Reading the interface between a small helical binder and a glyoxalase-family protein

The most distinctive residue on this face of the target is a tryptophan on a beta strand, a broad aromatic surface with greasy neighbors. A second tryptophan, on a nearby helix, extends the patch, and charged residues lie around it. The target is a glyoxalase/bleomycin resistance protein/dioxygenase from Nitrosopumilus, and the binder is a minibinder of 84 residues. All structures here, and every better or worse, were computed, not measured in a laboratory.

Target sequence: MMIDEIEGMTVMVSDQQKALDFYTEKLGFESKLDTDVAGFRWIVVGPPNSKTVLSLADPVNVEKWSEKKSTKLDLKIGTPTGIWFFTKNIDETYHELQSKGVEITKPEKQVWGGIMCTVYDQDKNSFGLVGDSEQH

Starting design: GRMELIKEVLEVLTKEFLKLAKFLDEKGEDPVSAYFTIVGYVFRLVNVLEAGLSDEEFERQVYKVLEDGLRFIKERIEEVERAQ

Backbone model:
């Protein structure tokens, strides 16, 4: 079995430019690709040192791939993504994101021993944020 | 430069995968599968951009993505036509 890493995930967003601004300016991700070709904008972002990346896609543009609308496509915005980010210092990250106006829950210790926030993007897509805390 | 080659390859792939999506839709197949397939090639292009390759190896890897994508499209069309 030779799966070496998770390549990436797609996050559905309502406005690709607003999402690009949020993920880069608020979350500190890098823009790995932003190319508009053939009437379709490809945006890929990710943390500076992460090989796993996120594609930021507008479901309205994705739905155009089915001109007859014969395929029922359930591309949801504003729901839990199932994606967890990691930070080495969750208290500092929490305060920085909060100060930037990012919607984020306070860090809470979980029964399994980890410390977690929930982070919401500009469209209310939600992510887990787990990390270490200097409180000990 | 490097981003110009990426844009050229992505333009070809995007146009050809949109044509595949239209073909699939006309044949009663799932056209959105073409979209999720090209996302994989987009991720490969990002990986090539970030791999720290020499210019010669970068160019070879980018053209390999193009070749693989076009081969997938040809084989997918043939597969669908055989099932008709």
């Amino acid at each position: 079995m030779m799966i070496d890493e998770i390549e990436g995930m797609t996050v559905m967003v309502s406005d690709q430019q607003k999402a690009l601004d949020f993920y880069t300016e608020k979350l500190g991700f890098e823009s790995k690709l932003d190319t508009d070709v053939a009437g379709f904008r490809w945006i890929v972002v990710g943390p500076p040192n992460s090989k796993t990346v996120l594609s930021l896609a507008d479901p309205v543009n994705v739905e155009k791939w089915s001109e007859k609308k014969s395929t029922k496509l359930d591309l949801k915005i504003g729901t839990p993504t199932g994606i967890w980010f990691f930070t080495k210092n969750i208290d500092e990250t929490y305060h920085e994101l909060q100060s930037k106006g990012v919607e984020i829950t306070k860090p809470e210790k979980q029964v399994w021993g980890g410390i977690m926030c929930t982070v919401y993007d500009q469209d209310k897509n939600s992510f887990g944020l787990v990390g270490d805390s200097e409180q000990h | 430069g490097r981003m110009e080659l990426i844009k050229e390859v992505l333009e070809v792939l995007t146009k050809e995968f949109l044509k595949l999506a239209k073909f699939l839709d006309e044949k009663g197949e799932d056209p959105v599968s073409a979209y999720f397939t090209i996302v994989g090639y987009v991720f490969r292009l990002v990986n090539v951009l970030e791999a720290g390759l020499s210019d010669e190896e970068f160019e070879r890897q980018v053209y390999k993505v193009l070749e693989d994508g076009l081969r997938f499209i040809k084989e997918r069309i043939e597969e669908v036509e055989r099932a008709q």

The strand tryptophan is W42 and the helix one is W65. The starting binder met them with its first two helices. From helix 1, L10 and T14 reached W42, while F17, L18 and A21 lay against W65. From helix 2, Y35 and I38 touched both tryptophans, V39 and V42 touched W42, and A34 touched W65. Further along helix 2, F43 sat among the target's E7, G8, V53 and S55, V46 met K32, L33 and V44, and E50 formed a salt bridge with K32. At the other end of the site, the side chain of D25 hydrogen-bonded to the backbone of the target's E67 and K68. Each mutant below was built on the best design so far and compared with it.

The first mutant carried two swaps, T14M on helix 1 and A34W on helix 2. It ranked about the same as the starting design, which stayed in place. T14 had touched A38 and hydrogen-bonded to W42. M14 lost both contacts but reached V37, F40, W42 and W65, while W34 stayed against W65, as the alanine had. The extra greasy contact may have been offset by the lost hydrogen bonds, since D25 also let go of the backbone of E67.

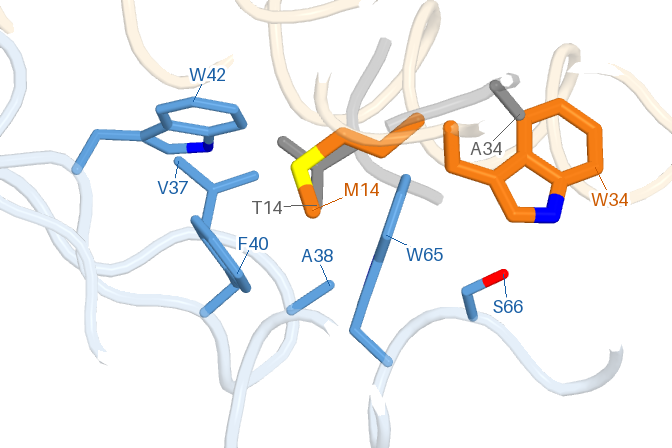
The swaps T14M and A34W near the target's W42 and W65, with the old side chains in gray, the new ones in orange and the target's residues in blue. Only one of the repeated predictions is pictured each time, with dashes for its possible hydrogen bonds; the text follows the consensus of the predictions, so the two can differ.

The next mutant had a single swap, N47R, toward the far end of helix 2. Its predicted affinity was essentially unchanged, so the starting design remained the best design so far. N47 had made a hydrogen bond to the target's E7. R47 replaced it with salt bridges to both E5 and E7. A positive side chain suits this acidic corner, but the gain may have done little more than repay the lost hydrogen bond.

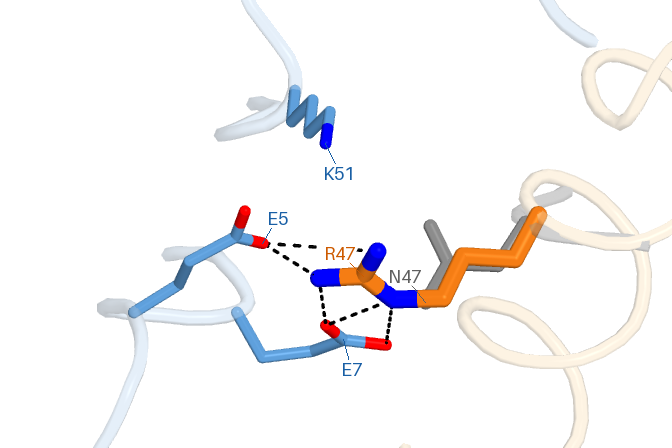
The swap N47R beside the target's E5, E7 and K51.

Then came K15L on helix 1 together with V39F on helix 2. This mutant ranked worse and was set aside. L15 kept the lysine's contact with A38, and F39 kept W42 while adding T10 and S55, so neither position lost contact with the target. The losses were elsewhere: D25 gave up its hydrogen bonds to the backbone of E67 and K68, and V32 moved off L73. Those losses may explain the result, but the two swaps cannot be separated.

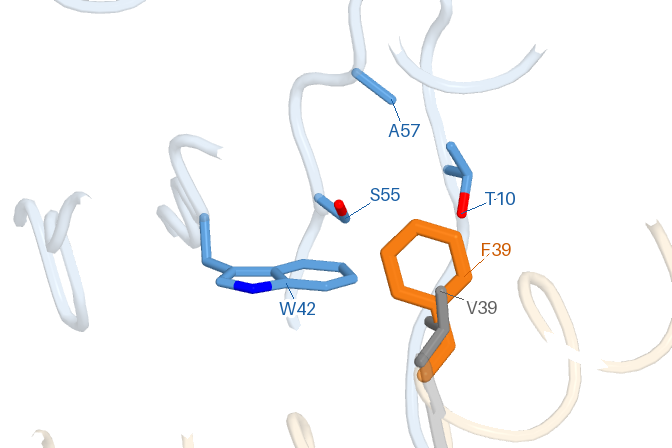
The swap V39F near the target's T10, W42 and S55.

Another pair changed two residues of helix 2, V39Q and F43I. The mutant was inferior by the score, and the starting design was kept. V39 had rested against W42. Q39 left it and made hydrogen bonds to T10 and S55 instead. F43 had touched E7, G8, V53 and S55, whereas the smaller I43 held only E7 and V53. Perhaps the new hydrogen bonds did not make up for the contact given up across the two positions.

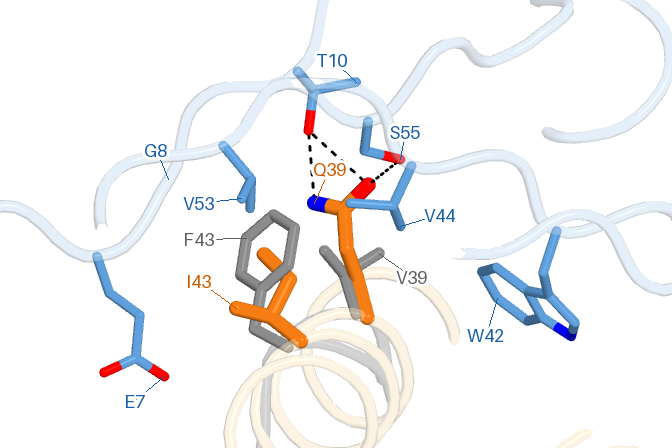
The swaps V39Q and F43I near the target's E7, T10, W42, V53 and S55.

Y35N was tried alone, in the part of helix 2 that faces both tryptophans. It is expected to reduce affinity, and it was not carried forward. Y35 had spread over F40, W42, V62 and W65, but N35 reached only V62 and W65. Here the swap stands by itself, so the drop belongs to it. The likely reason is that a small polar side chain replaced a large aromatic one on a greasy surface.

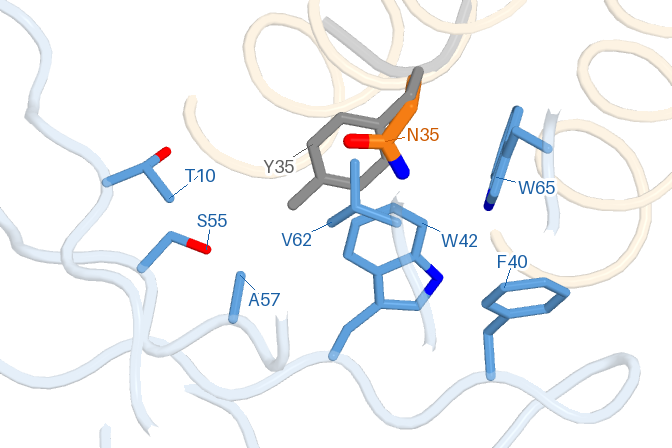
The swap Y35N near the target's F40, W42, V62 and W65.

The following mutant combined G1S, at the very start of the chain, with K7E on helix 1. It ranked level with the starting design, which stayed the best design so far. Residue 1 had no steady contact with the target before or after. At position 7, the lysine had lain along V37, while E7 of the binder turned to T35, touching it and hydrogen-bonding to it. One contact seems to have been traded for another of similar worth, even though the charge was reversed.

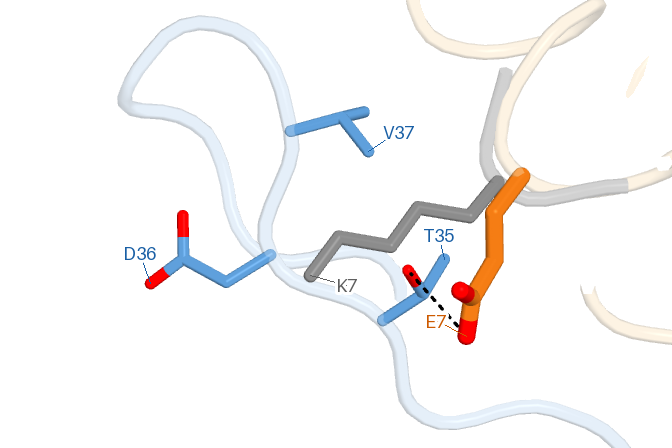
The swap K7E near the target's T35, D36 and V37.

N47R then returned, this time paired with I38L, also on helix 2. This mutant ranked better than the starting design and became the best design so far. R47 again made salt bridges to E5 and E7. L38 touched W42 and W65, just as the isoleucine had. Around them, L18 gained F40 and P31 gained W65, while Y35 lost F40. Since N47R alone had changed little, the improvement points to I38L, or to the two acting together. Leucine and isoleucine are equally greasy and differ only in shape, and the contacts don't show why one should be preferred.

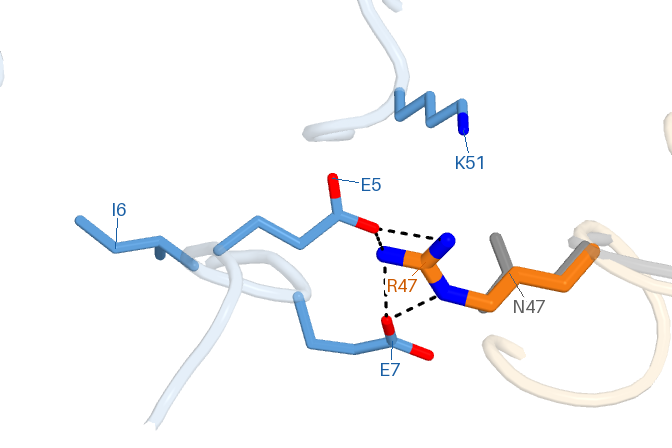
The swap N47R, here paired with I38L, beside the target's E5, E7 and K51.

Next was R44L alone, on helix 2 at the edge of the interface. Its predicted affinity increased, and it was carried forward along with L38 and R47. Neither the arginine nor the leucine made more than a glancing contact with E7. Elsewhere, R47 lost some of its close contact with E7. Losing a positive charge near a glutamate would not be expected to help, so the contacts leave this gain unexplained.

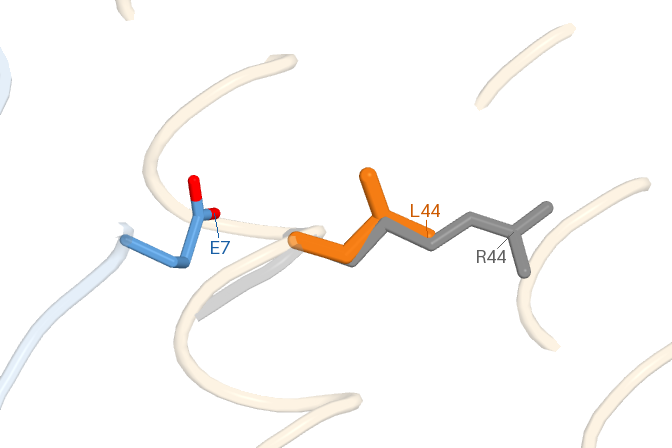
The swap R44L beside the target's E7.

K7W on helix 1 was joined by P31L at the start of helix 2. The mutant ranked far worse and was dropped. On paper the contacts looked sound: W7 kept V37, added T35 and made a side-chain hydrogen bond to the backbone of D36, while L31 held W65 and S66 as the proline had. The contacts therefore do not account for so large a fall, and neither swap can be singled out.

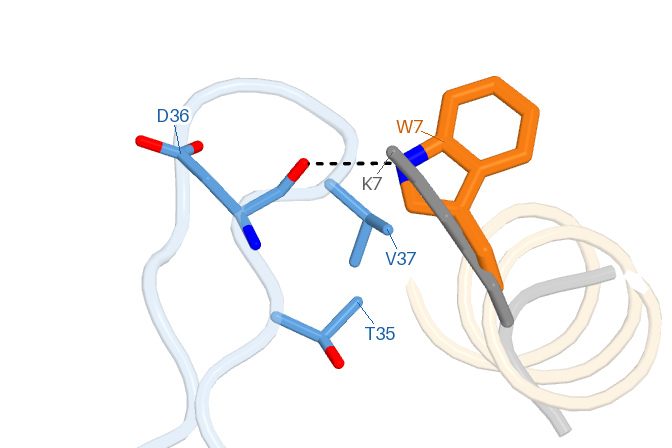
The swap K7W near the target's T35, D36 and V37.

A21L on helix 1 and F36L on helix 2 came together in the next mutant. It, too, was inferior by a large margin, and the best design so far was unchanged. L21 stayed on W65, as A21 had been, but L36 lost the phenylalanine's contact with M12. Neighbors shifted as well: F17 and A34 came away from W65, and Y35 came away from W42. A bulkier residue at 21 may have pushed the helices out of place, though the loss of the aromatic ring at 36 could be just as much to blame.

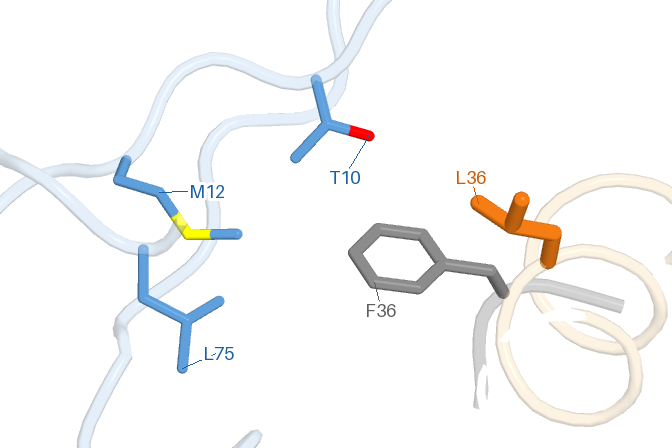
The swap F36L near the target's T10, M12 and L75.

Two swaps facing W42 followed, T14V on helix 1 and V39L on helix 2. Predicted affinity decreased, and neither swap was kept. V14 gave up the threonine's hydrogen bond to W42 but touched A38 and W42. L39 stayed on W42 and added S55. M3 gained L33 and L10 gained V37, while K7 and K15 lost their contacts with V37 and A38. The mixed changes give no clear reason, and this mutant alone does not say which swap did the harm.

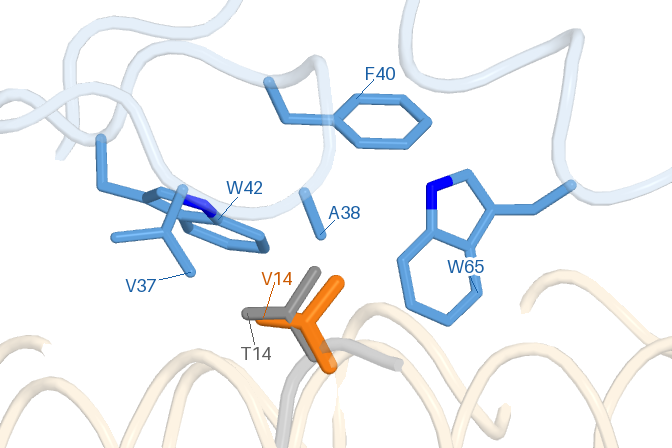
The swap T14V, here paired with V39L, near the target's A38, F40 and W42.

T14V appeared again, now with F72H on helix 3. This mutant ranked better and became the best design so far. V14 lay against A38, F40, W42 and W65, a wider greasy contact than the threonine had made, which may have helped. Residue 72 had no steady contact with the target either before or after, so any effect of H72 would have to be indirect. The pair leaves the credit undivided, but it does show that T14V need not be harmful, which throws suspicion on V39L in the mutant before.

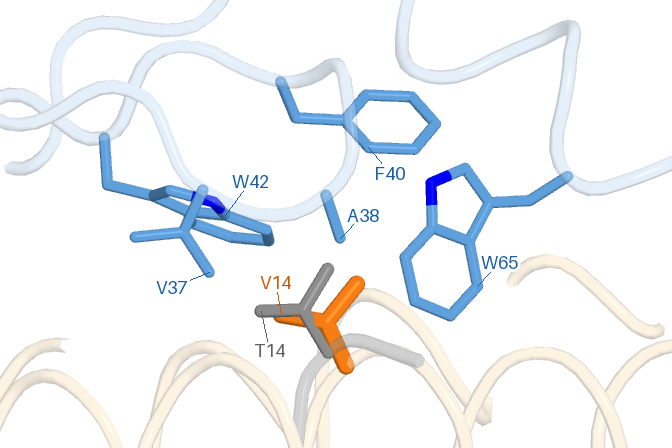
The swap T14V, here paired with F72H, near the target's A38, F40, W42 and W65.

E26F, near the end of helix 1, was paired with F43L on helix 2. The result was no real change, so the best design so far stood. E26 had only brushed K68, and F26 made no steady contact. L43 kept E7, G8, V44 and V53 but lost S55. Leucine is still greasy and fills much of the same space, which may be why the loss of the ring cost so little.

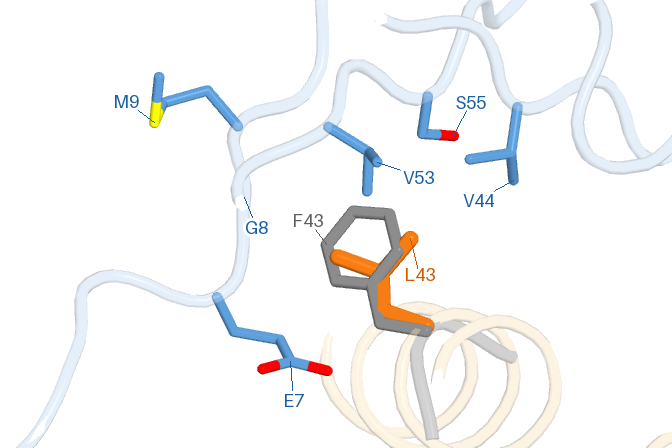
The swap F43L near the target's E7, G8, V44, V53 and S55.

Next, P31Y at the start of helix 2 was combined with F43M. The mutant ranked worse and was not carried forward. Y31 kept W65 and S66 and added T71 and L73. M43 picked up M9 but lost V44. D25 gained a hydrogen bond to S66 and A21 gained W65, while V14 and A34 lost W65. Gains and losses were so nearly balanced that the contacts do not explain the drop.

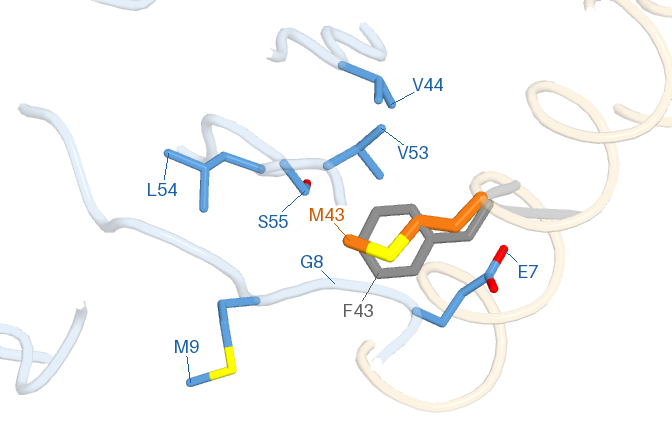
The swap F43M near the target's E7, G8, M9, V44 and V53.

F43K and V46R placed two positive residues on the same stretch of helix 2. This mutant is expected to reduce affinity strongly, and the best design so far was retained. K43 held E7, V53 and S55 and hydrogen-bonded to the backbone of M9, but it lost G8 and V44. R46 formed a salt bridge with E7 and a hydrogen bond to the backbone of K51, yet gave up L33 and V44. Charged side chains are costly to bury against greasy residues, and that cost probably outweighed the new polar contacts.

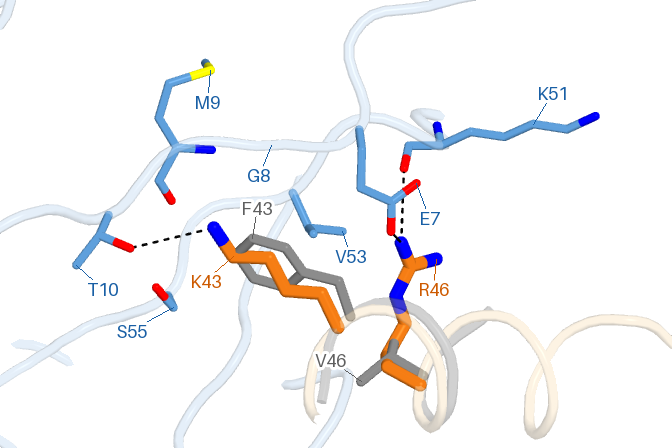
The swaps F43K and V46R near the target's E7, M9, K51, V53 and S55.

D30V changed one residue in the loop between helices 1 and 2. It ranked about the same and was not adopted. The side chain of D30 had hydrogen-bonded to the backbone of K72, and V30 made no steady contact at all. D25 gained a hydrogen bond to T71 and P31 gained T71, though P31 lost W65 and F36 lost L73 and L75. The new contacts may have made up for the old ones.

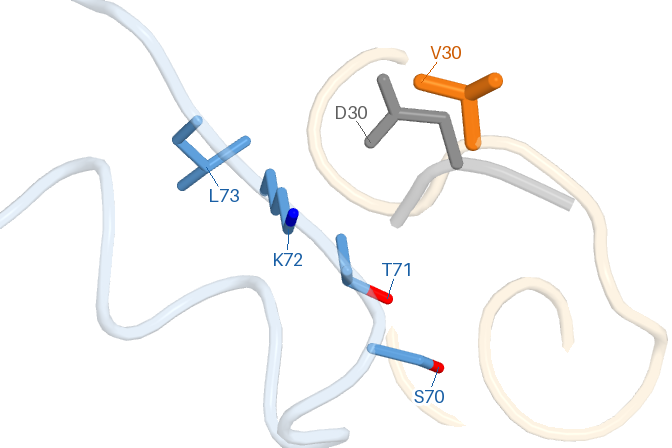
The swap D30V near the target's S70, T71, K72 and L73.

That leaves the mutant with T14V and F72H as the overall best. It differs from the starting design by T14V, I38L, R44L, N47R and F72H, and it ranked far better than that design.

Best design: GRMELIKEVLEVLVKEFLKLAKFLDEKGEDPVSAYFTLVGYVFLLVRVLEAGLSDEEFERQVYKVLEDGLRHIKERIEEVERAQ

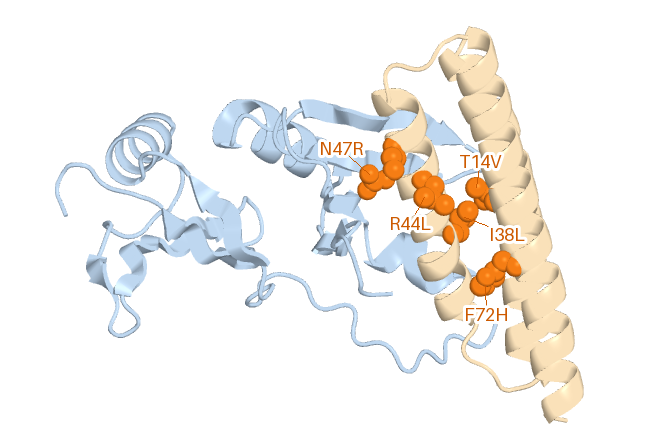
The whole complex, with the target in pale blue, the binder in pale orange and the side chains that differ from the starting design shown as orange spheres.

What this target wants, as far as the predictions go, is a greasy, well-fitted surface over W42 and W65, with charge kept to the rim. At position 35 they favor a large aromatic residue: asparagine, tried alone, ranked worse. Leucine at 38 and valine at 14 both belong to the best design, though each arrived with a partner. Position 39 is best left as valine, since phenylalanine, glutamine and leucine all appeared in mutants that ranked worse, again always in company. At 43 a greasy side chain is favored. Leucine held level, isoleucine and methionine came in weaker pairs, and lysine came in a much weaker one, together with a charge at 46.

Charge is better placed where the target offers its opposite. Arginine at 47 pairs with E5 and E7 at no predicted cost, and E50 pairs with K32. At 44, leucine is preferred to arginine for reasons the contacts do not show. The predictions also advise caution about adding bulk at 21, removing the ring at 36, or combining a tryptophan at 7 with a leucine at 31, although none of these was tested alone. The broader lesson is that more contacts did not reliably mean a better rank: several mutants that gained contacts still fell behind.